# Shaping a helical minibinder against a DUF1801 domain

The site on this DUF1801 domain-containing protein from Actinomycetota posed a problem of mixed chemistry. Aromatic and aliphatic side chains lay among arginines, lysines and loops with exposed backbone. A binder had to cover the greasy surface while finding partners for the polar groups it shielded from water. Every structure and outcome described here came from computational prediction, not measurement.

Target sequence: MRVDASTIPEYFEAAGDRESDLREIDRIITQAAPDLKRQLFVGPSITMIGYGEMTWERPSGSGVWPLLGVALQKHYFAVYVAATRDGVMLAEHYSDRLGKTNNGKSCIRFRRVSDIDETEFANAVTDAVAWAEVQEERFGRNCAVPLLDGTGTE

Starting binder, 66 residues forming two helices joined by a loop: SRRRELIEELIDFFFDLKITLSFEFAKFMKENGIETDDEEYVKFSDFIDKIFSQVIKLLEELLDSE

Here is the predicted structure of the unmutated complex.
């Protein structure tokens, strides 16, 4: 979902009544993966808090994509996970272990932070970091993730 | 409204599918011996991304017309 925010503090404010849950999601990610660069990602269709940075370059342009993205949707949070384990995307790999979630293959969807198993969510985060470290440089790399028309800002 | 909520869910569905397909396409190409810096892989990856971006854009326009 597009969100009218240009900084991470503005993104937290935009959460309104869901700000405390969003801050708790952020704390879980930053505790599990303290070395990931946190920045706001602004695309044509989505605004989200990004964790980690994967560089992409194509003849049509260049940019960055986050290893993890936390997006405000109208009635739920969506956490996009751009990583795999054993050939399966991590959101799918964890789909039966995260509690009250409605996962896609690349995203974890839930209404409240209390709906998720915090330990398994942190495990998914650490698995994403492990995938990234095998594939490329720790915080900047080319990889086979989607081309997105977004920019990272802090 | 239920219509607005459905359109928003479709945008999220196609965004998830876009990310998923990029990983599946890279996997398919690597299984066929084509690396991600290969010129043909890059062209098809760009083409696929543009298609999904256009679908999402049209859904956004539909939402804005509500």
């Amino acid at each position: 979902m597009r969100v009218d925010a240009s900084t991470i503090p503005e993104y937290f404010e935009a959460a309104g009544d869901r700000e405390s849950d969003l801050r708790e999601i952020d704390r879980i990610i930053t505790q599990a993966a303290p070395d990931l660069k946190r920045q706001l990602f602004v695309g044509p269709s989505i605004t989200m808090i990004g964790y980690g940075e994967m560089t992409w370059e194509r003849p049509s342009g260049s940019g960055v994509w986050p290893l993890l993205g936390v997006a405000l949707q109208k009635h739920y949070f969506a956490v996009y996970v751009a990583a795999t384990r054993d050939g399966v995307m991590l959101a799918e790999h964890y789909s039966d272990r995260l509690g009250k979630t409605n996962n896609g293959k690349s995203c974890i969807r839930f209404r409240r932070v209390s709906d998720i198993d915090e330990t398994e969510f942190a495990n998914a985060v650490t698995d994403a970091v492990a995938w990234a470290e095998v594939q490329e440089e720790r915080f900047g790399r080319n990889c086979a993730v989607p081309l997105l028309d977004g920019t990272g800002t802090e | 409204s239920r219509r607005r909520e459905l359109i928003e869910e479709l945008i999220d569905f196609f965004f998830d599918l876009k990310i998923t397909l990029s990983f599946e396409f890279a996997k398919f190409m690597k299984e066929n011996g084509i690396e991600t810096d290969d010129e043909e892989y890059v062209k098809f990856s760009d083409f696929i991304d543009k298609i999904f971006s256009q679908v999402i854009k049209l859904l956004e326009e539909l939402l804005d017309s509500e």

Each round changed the best binder so far, called the incumbent, and was judged against it.

## The middle of the first helix

Round 1 put D16->P on the binder, and predicted affinity decreased sharply. D16 had hydrogen-bonded to the target's S106 and to the backbone of S106 and C107. With proline, no reliable complex emerged. Proline lacks the carboxylate and also disrupts helices, so either defect could have been responsible.

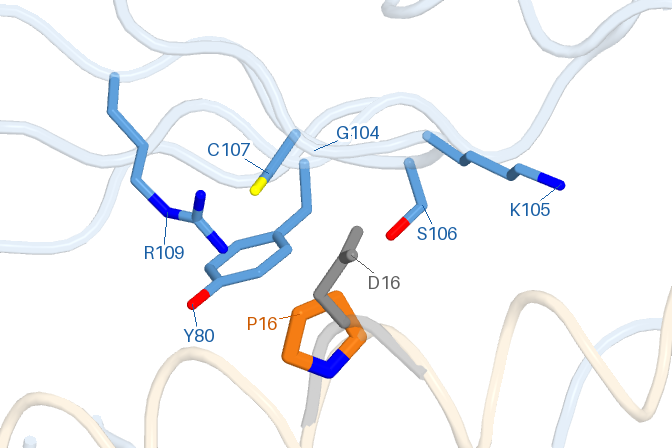
D16->P laid onto the earlier pose near the target's S106, C107 and R109, with the old side chain gray, the new one orange and target residues blue. In every panel, a dashed line is a polar contact in that particular model; the text counts only contacts that most of the models share.

Round 2, D16->Y/K18->Y, brought a steep decline in computed affinity and left the binding mode uncertain. The binder's K18 had only grazed the target's P146, L147 and L148. A bulky ring replacing the closely bonded D16 seemed the likelier cause, although the changes were not separated.

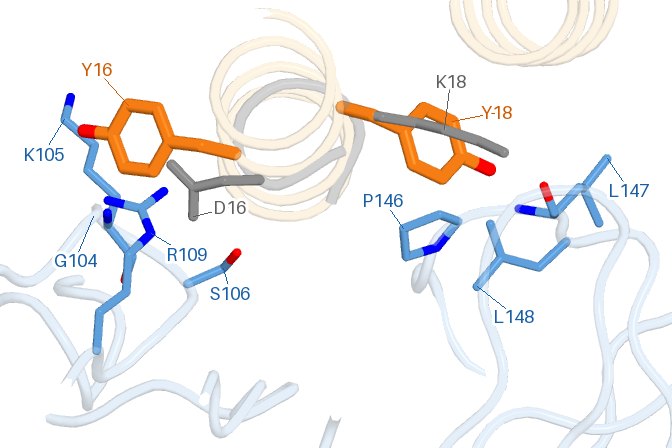
D16->Y/K18->Y laid onto the earlier pose, with the target's S106, R109 and P146 to L148.

When round 3 introduced E5->D/D16->N, modelled binding weakened greatly, again without a dependable pose. The binder's E5 had hydrogen-bonded to the target's H75. Asparagine keeps the shape of aspartate but loses its charge and trades an acceptor for a donor, which might suit backbone NH groups poorly. The accompanying change kept this reading tentative.

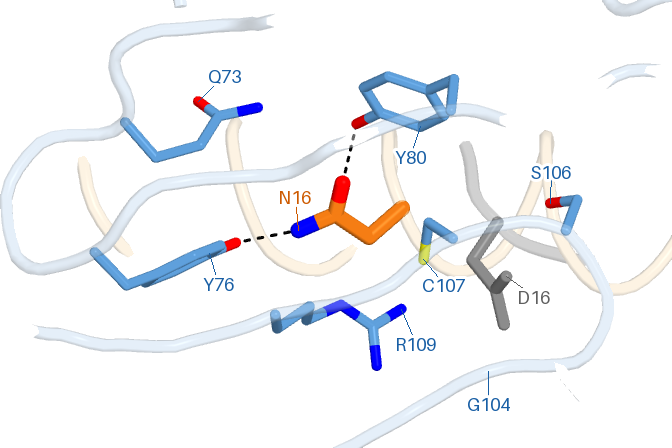
D16->N near the target's Y80, S106, C107 and R109.

In the I19->M/E66->Q variant of round 4, predicted recognition of the target was far poorer, and the binder could not be placed with confidence. Its I19 had rested against the target's Y80 and S106, whereas E66 had no lasting contact. Longer, more flexible methionine may have fitted worse than branched isoleucine, but it was not tried alone.

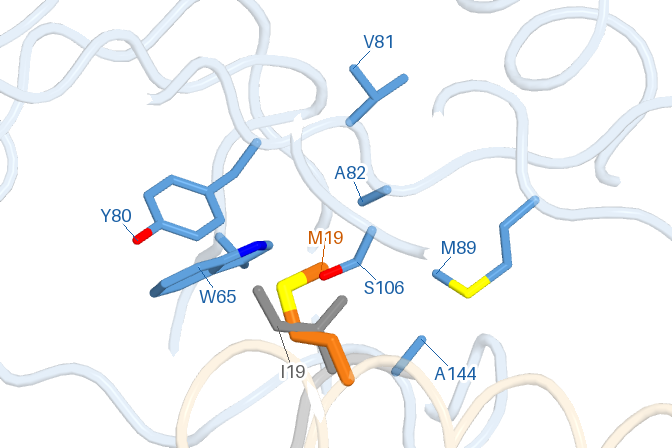
I19->M among the target's W65, Y80, M89 and S106.

## Acidic side chains around the rim

Given D49->S in round 5, predicted binding rose. On the binder's second helix, D49 had merely brushed the target's P146 to L148. Serine settled against the target's L147 and hydrogen-bonded to its backbone and to D149. The binder's K18 also gained a salt bridge to that D149, and its I19 reached the target's L148, though a few contacts elsewhere lapsed. Removing a negative charge probably let this acid-bearing stretch of the target approach. The variant became the incumbent.

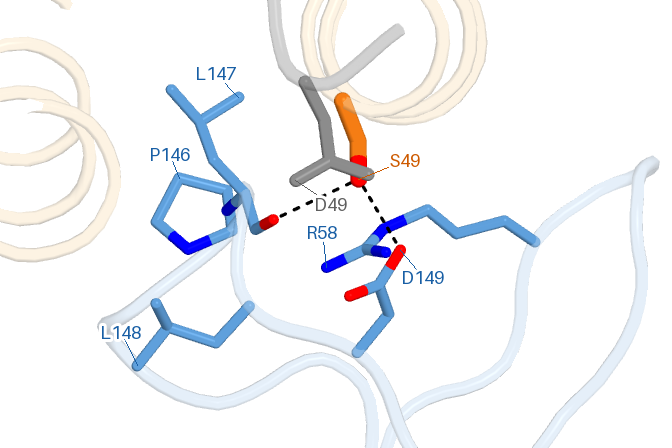
D49->S beside the target's R58 and P146 to D149.

With E60->V in round 6, computed binding went up. The binder's E60 had formed a salt bridge with the target's R2 and lain against S45; valine kept only the S45 contact. Exposed salt bridges often contribute little, and a compact nonpolar group may have suited this spot better, though contacts also shifted elsewhere. The change joined D49->S in the incumbent.

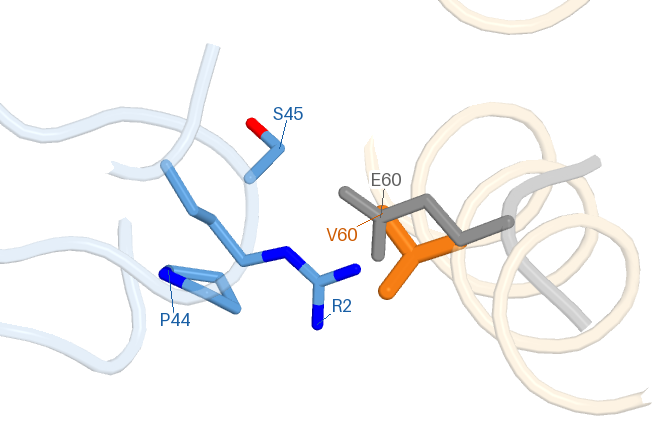
E60->V near the target's R2, P44 and S45.

Round 7 placed E5->R on the binder, and predicted affinity roughly matched the incumbent's. By then E5 was salt-bridged to the target's K74, while arginine found no stable partner. That even a charge reversal was tolerated suggested that this ion pair mattered little. The incumbent stayed.

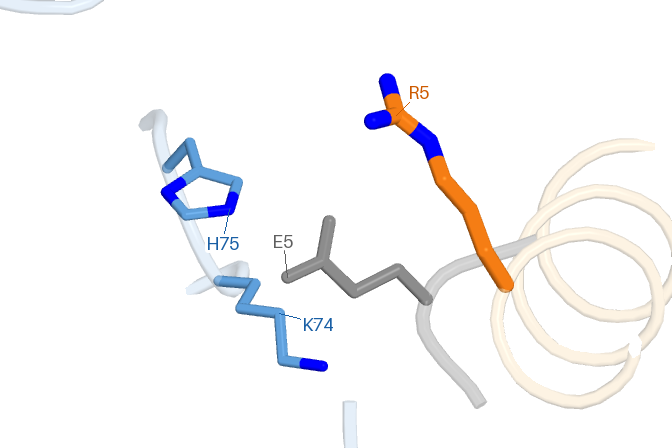
E5->R near the target's K74 and H75.

Round 8, D64->G, showed a decline in modelled affinity. The binder's D64 had been salt-bridged to the target's R2, and glycine made no steady contact. With E60 already gone, R2 may have depended on this acid, and glycine could also have frayed the helix end. The change was dropped.

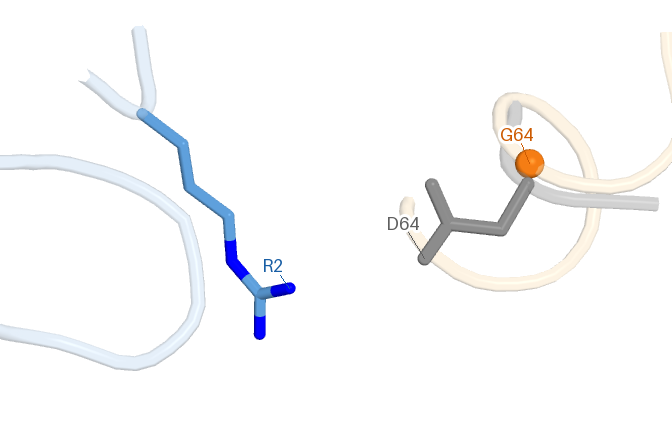
D64->G opposite the target's R2.

## The aromatic patch and its flanks

Once round 9 introduced F15->A/S22->K, predicted binding weakened severely. The binder's F15 had nestled among the target's I46, W65 and Y80, but alanine touched only L148. The binder's S22 had skimmed the target's A144, and its replacement brought positive charge close to the target's R58. Both a cavity and repulsion were plausible costs, and their shares could not be told apart.

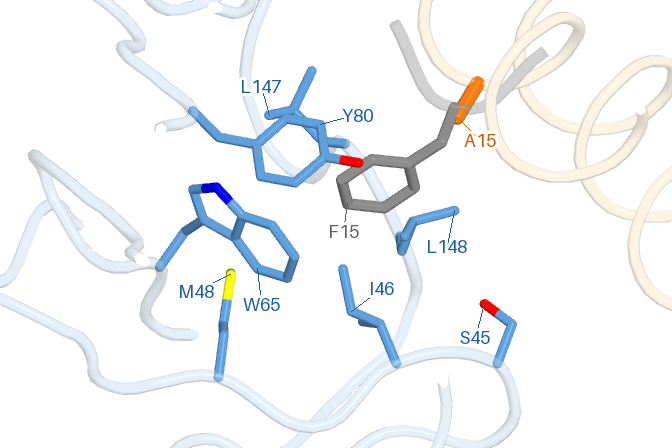
F15->A with the target's I46, W65, Y80 and L148.

In round 10's D46->I variant, computed recognition was about equal to the incumbent's. The binder's D46 had lain against the target's R58 and hydrogen-bonded to S60, whereas isoleucine met W56. New nonpolar contact apparently offset the lost polar one, and the change was not kept.

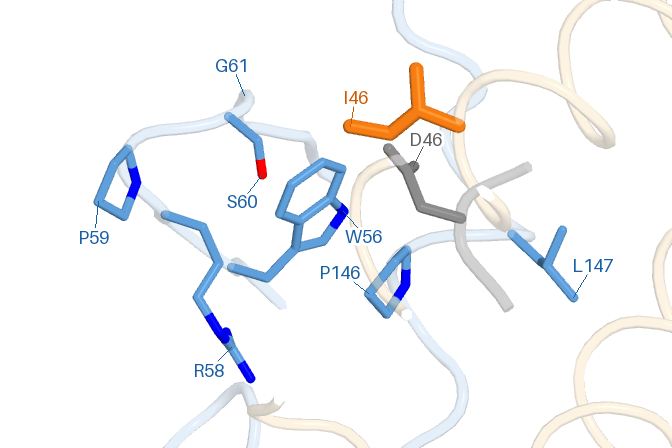
D46->I near the target's W56, R58, P59 and S60.

Given E5->D/F13->Y in round 11, modelled binding rose. The binder's D5 kept the salt bridge to the target's K74, and neither phenylalanine nor tyrosine at position 13 had a persistent target contact. The contacts did not explain the gain, and neither change could be credited alone. Both entered the incumbent, alongside D49->S/E60->V.

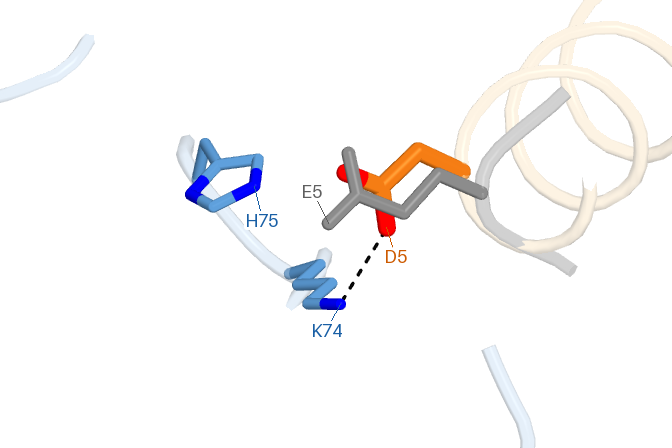
E5->D beside the target's K74 and H75.

## Facing the target's R138 and L147

With K30->F in round 12, predicted binding went down. The binder's K30 had stayed clear of the target, while phenylalanine leaned on the target's R138. The added contact brought no net benefit, perhaps because a large hydrophobic ring remained mostly exposed. The incumbent kept its lysine.

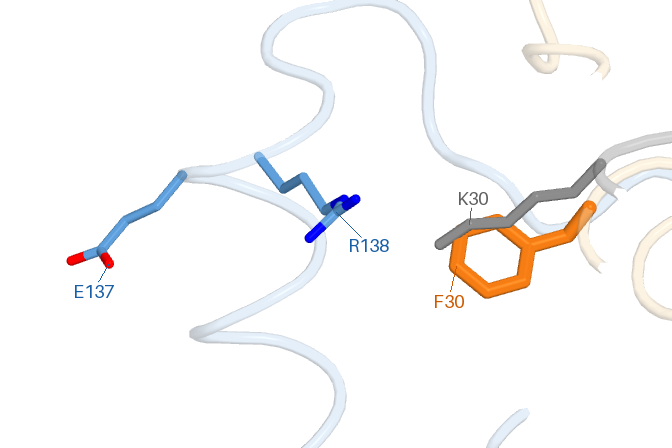
K30->F near the target's E137 and R138.

Round 13 put S22->H/K30->F on the binder, and computed affinity decreased. The binder's S22 had been touching the target's P146 and L147. Histidine met V145 and L147 instead, and the binder's F30 scarcely reached the target's R138. Because K30->F had been unfavorable alone, histidine could not be blamed, but it offered no rescue.

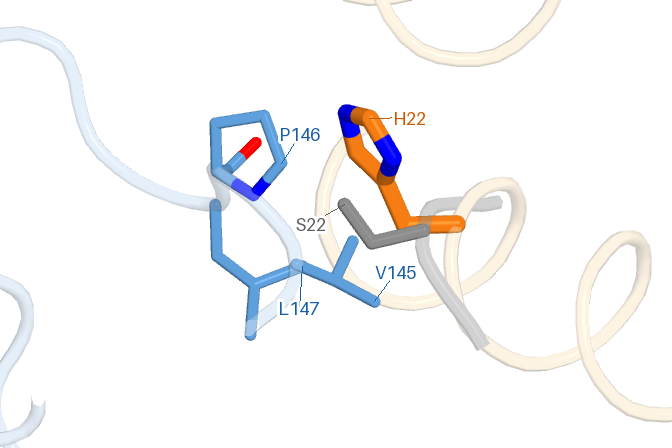
S22->H beside the target's V145, P146 and L147.

Round 14, S22->I, gave a decline in predicted affinity. Though larger than serine, isoleucine held no regular contact with the target, and the links from the binder's K18 and S53 to the target's D149 vanished. A branched side chain may have been too bulky to lie beside the target's P146 and L147. Serine was retained.

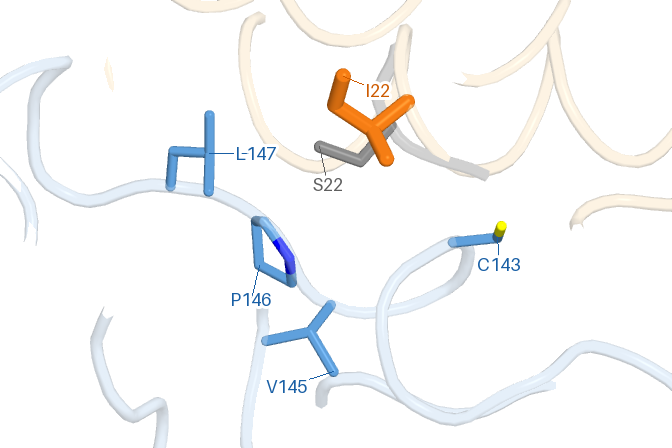
S22->I near the target's C143 and V145 to L147.

## Along the first helix and into the connecting loop

When round 15 introduced D16->L, modelled binding weakened drastically, and no credible pose remained. Leucine favors helices and is not much larger than aspartate, but its side chain cannot hydrogen-bond to the target's S106 or the backbone around C107. This single change pointed to the lost carboxylate, a reading consistent with the proline, tyrosine and asparagine variants.

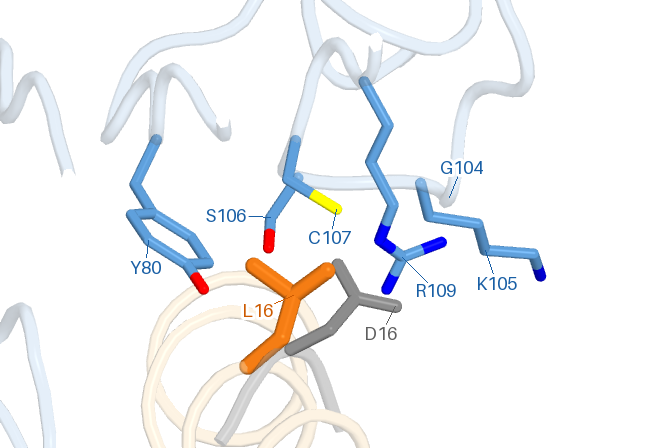
D16->L laid onto the earlier pose, with the target's G104 to C107 and R109.

In the F15->L/V60->I variant of round 16, predicted recognition was on a par with the incumbent's. The binder's L15 kept the target's I46 and Y80, lost W65 and picked up L148. Its I60 lay against the target's S45 as valine had. Both positions seemed to accept a related hydrophobic residue, although opposing effects could have cancelled. The incumbent stood.

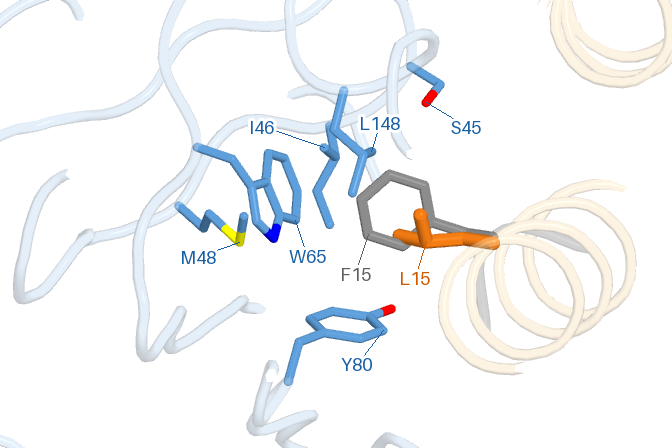
F15->L among the target's I46, W65, Y80 and L148.

Given E8->R in round 17, computed binding dropped. The binder's E8 had touched the target's M1. Arginine lay against the target's K74 instead, and the binder's D5 lost its salt bridge to that lysine. Since losing that bridge had been tolerated in round 7, crowding positive charges together seemed the better explanation. The change was discarded.

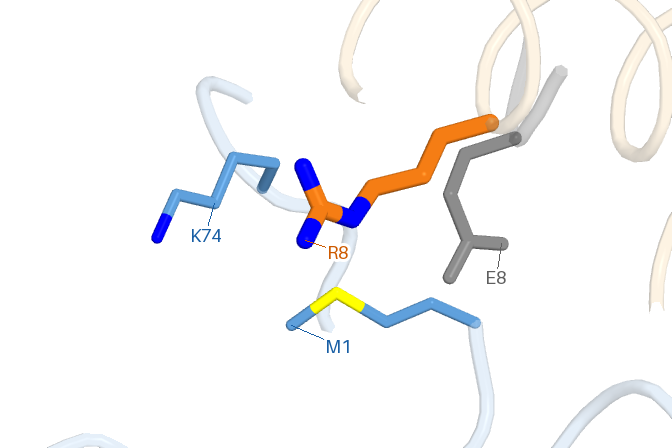
E8->R with the target's M1 and K74.

With T36->I in round 18, predicted binding went down. In the binder's connecting loop, T36 had hydrogen-bonded to the backbone of the target's G140 and touched A144. Isoleucine did neither, and the binder's D16 lost its bond to the backbone of the target's C107. The hydroxyl probably helped hold the binder in register, and threonine stayed.

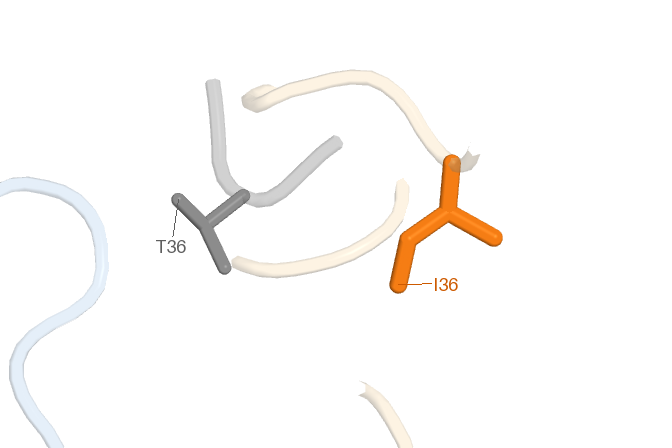
T36->I with the old binder laid onto the new pose, where no target residue was close enough to be drawn.

Round 19 placed S22->A on the binder, and modelled affinity about matched the incumbent's. Alanine gave up serine's contacts with the target's P146 and L147. The links to the target's D149 disappeared as they had with isoleucine, so their loss alone did not explain round 14. Small size seemed to matter more here than a hydroxyl. The incumbent was unchanged.

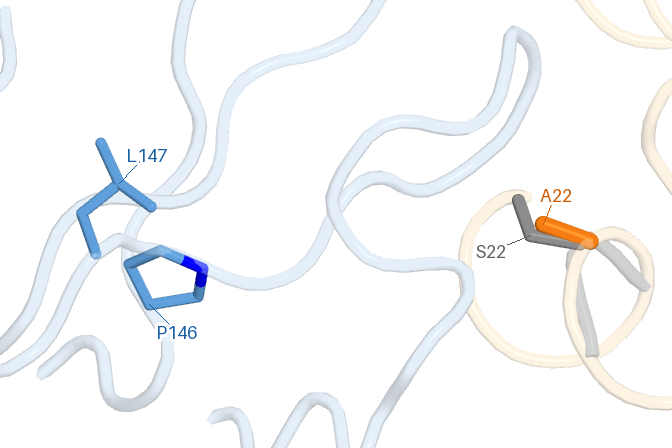
S22->A beside the target's P146 and L147.

## What the target wanted from a binder

The best design was the incumbent from round 11, carrying E5->D/F13->Y/D49->S/E60->V. It had a confidently modelled interface and was predicted to bind far better than the starting binder.

Final sequence: SRRRDLIEELIDYFFDLKITLSFEFAKFMKENGIETDDEEYVKFSDFISKIFSQVIKLLVELLDSE

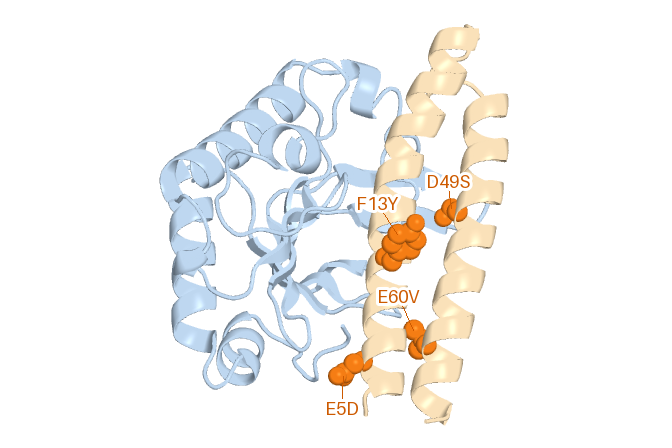
The final complex, with the target pale blue, the binder pale orange and the side chains that differ from the start as orange spheres.

The predictions favored a first helix anchored by aspartate at binder position 16, bonded to the target's S106 and C107. Around it they favored a sizeable hydrophobic residue at 15, facing the target's I46 and Y80, and probably isoleucine at 19. The binder's F23, against the target's M89 and W131, and its D12, paired with the target's Y76, Y80 and R109, also carried the interface but were never varied.

Farther out on the binder, the predictions favored serine or alanine at 22, threonine at 36, serine at 49 beside the target's L147 and D149, a branched nonpolar residue at 60 and aspartate at 64 for the target's R2. Positions 5 and 46 were more forgiving, and D5 and Y13 were favored only as a pair. The changes to avoid were any loss of the carboxylate at 16, bulk at 22, phenylalanine at 30, isoleucine at 36, glycine at 64 and a positive charge at 8 beside the target's K74.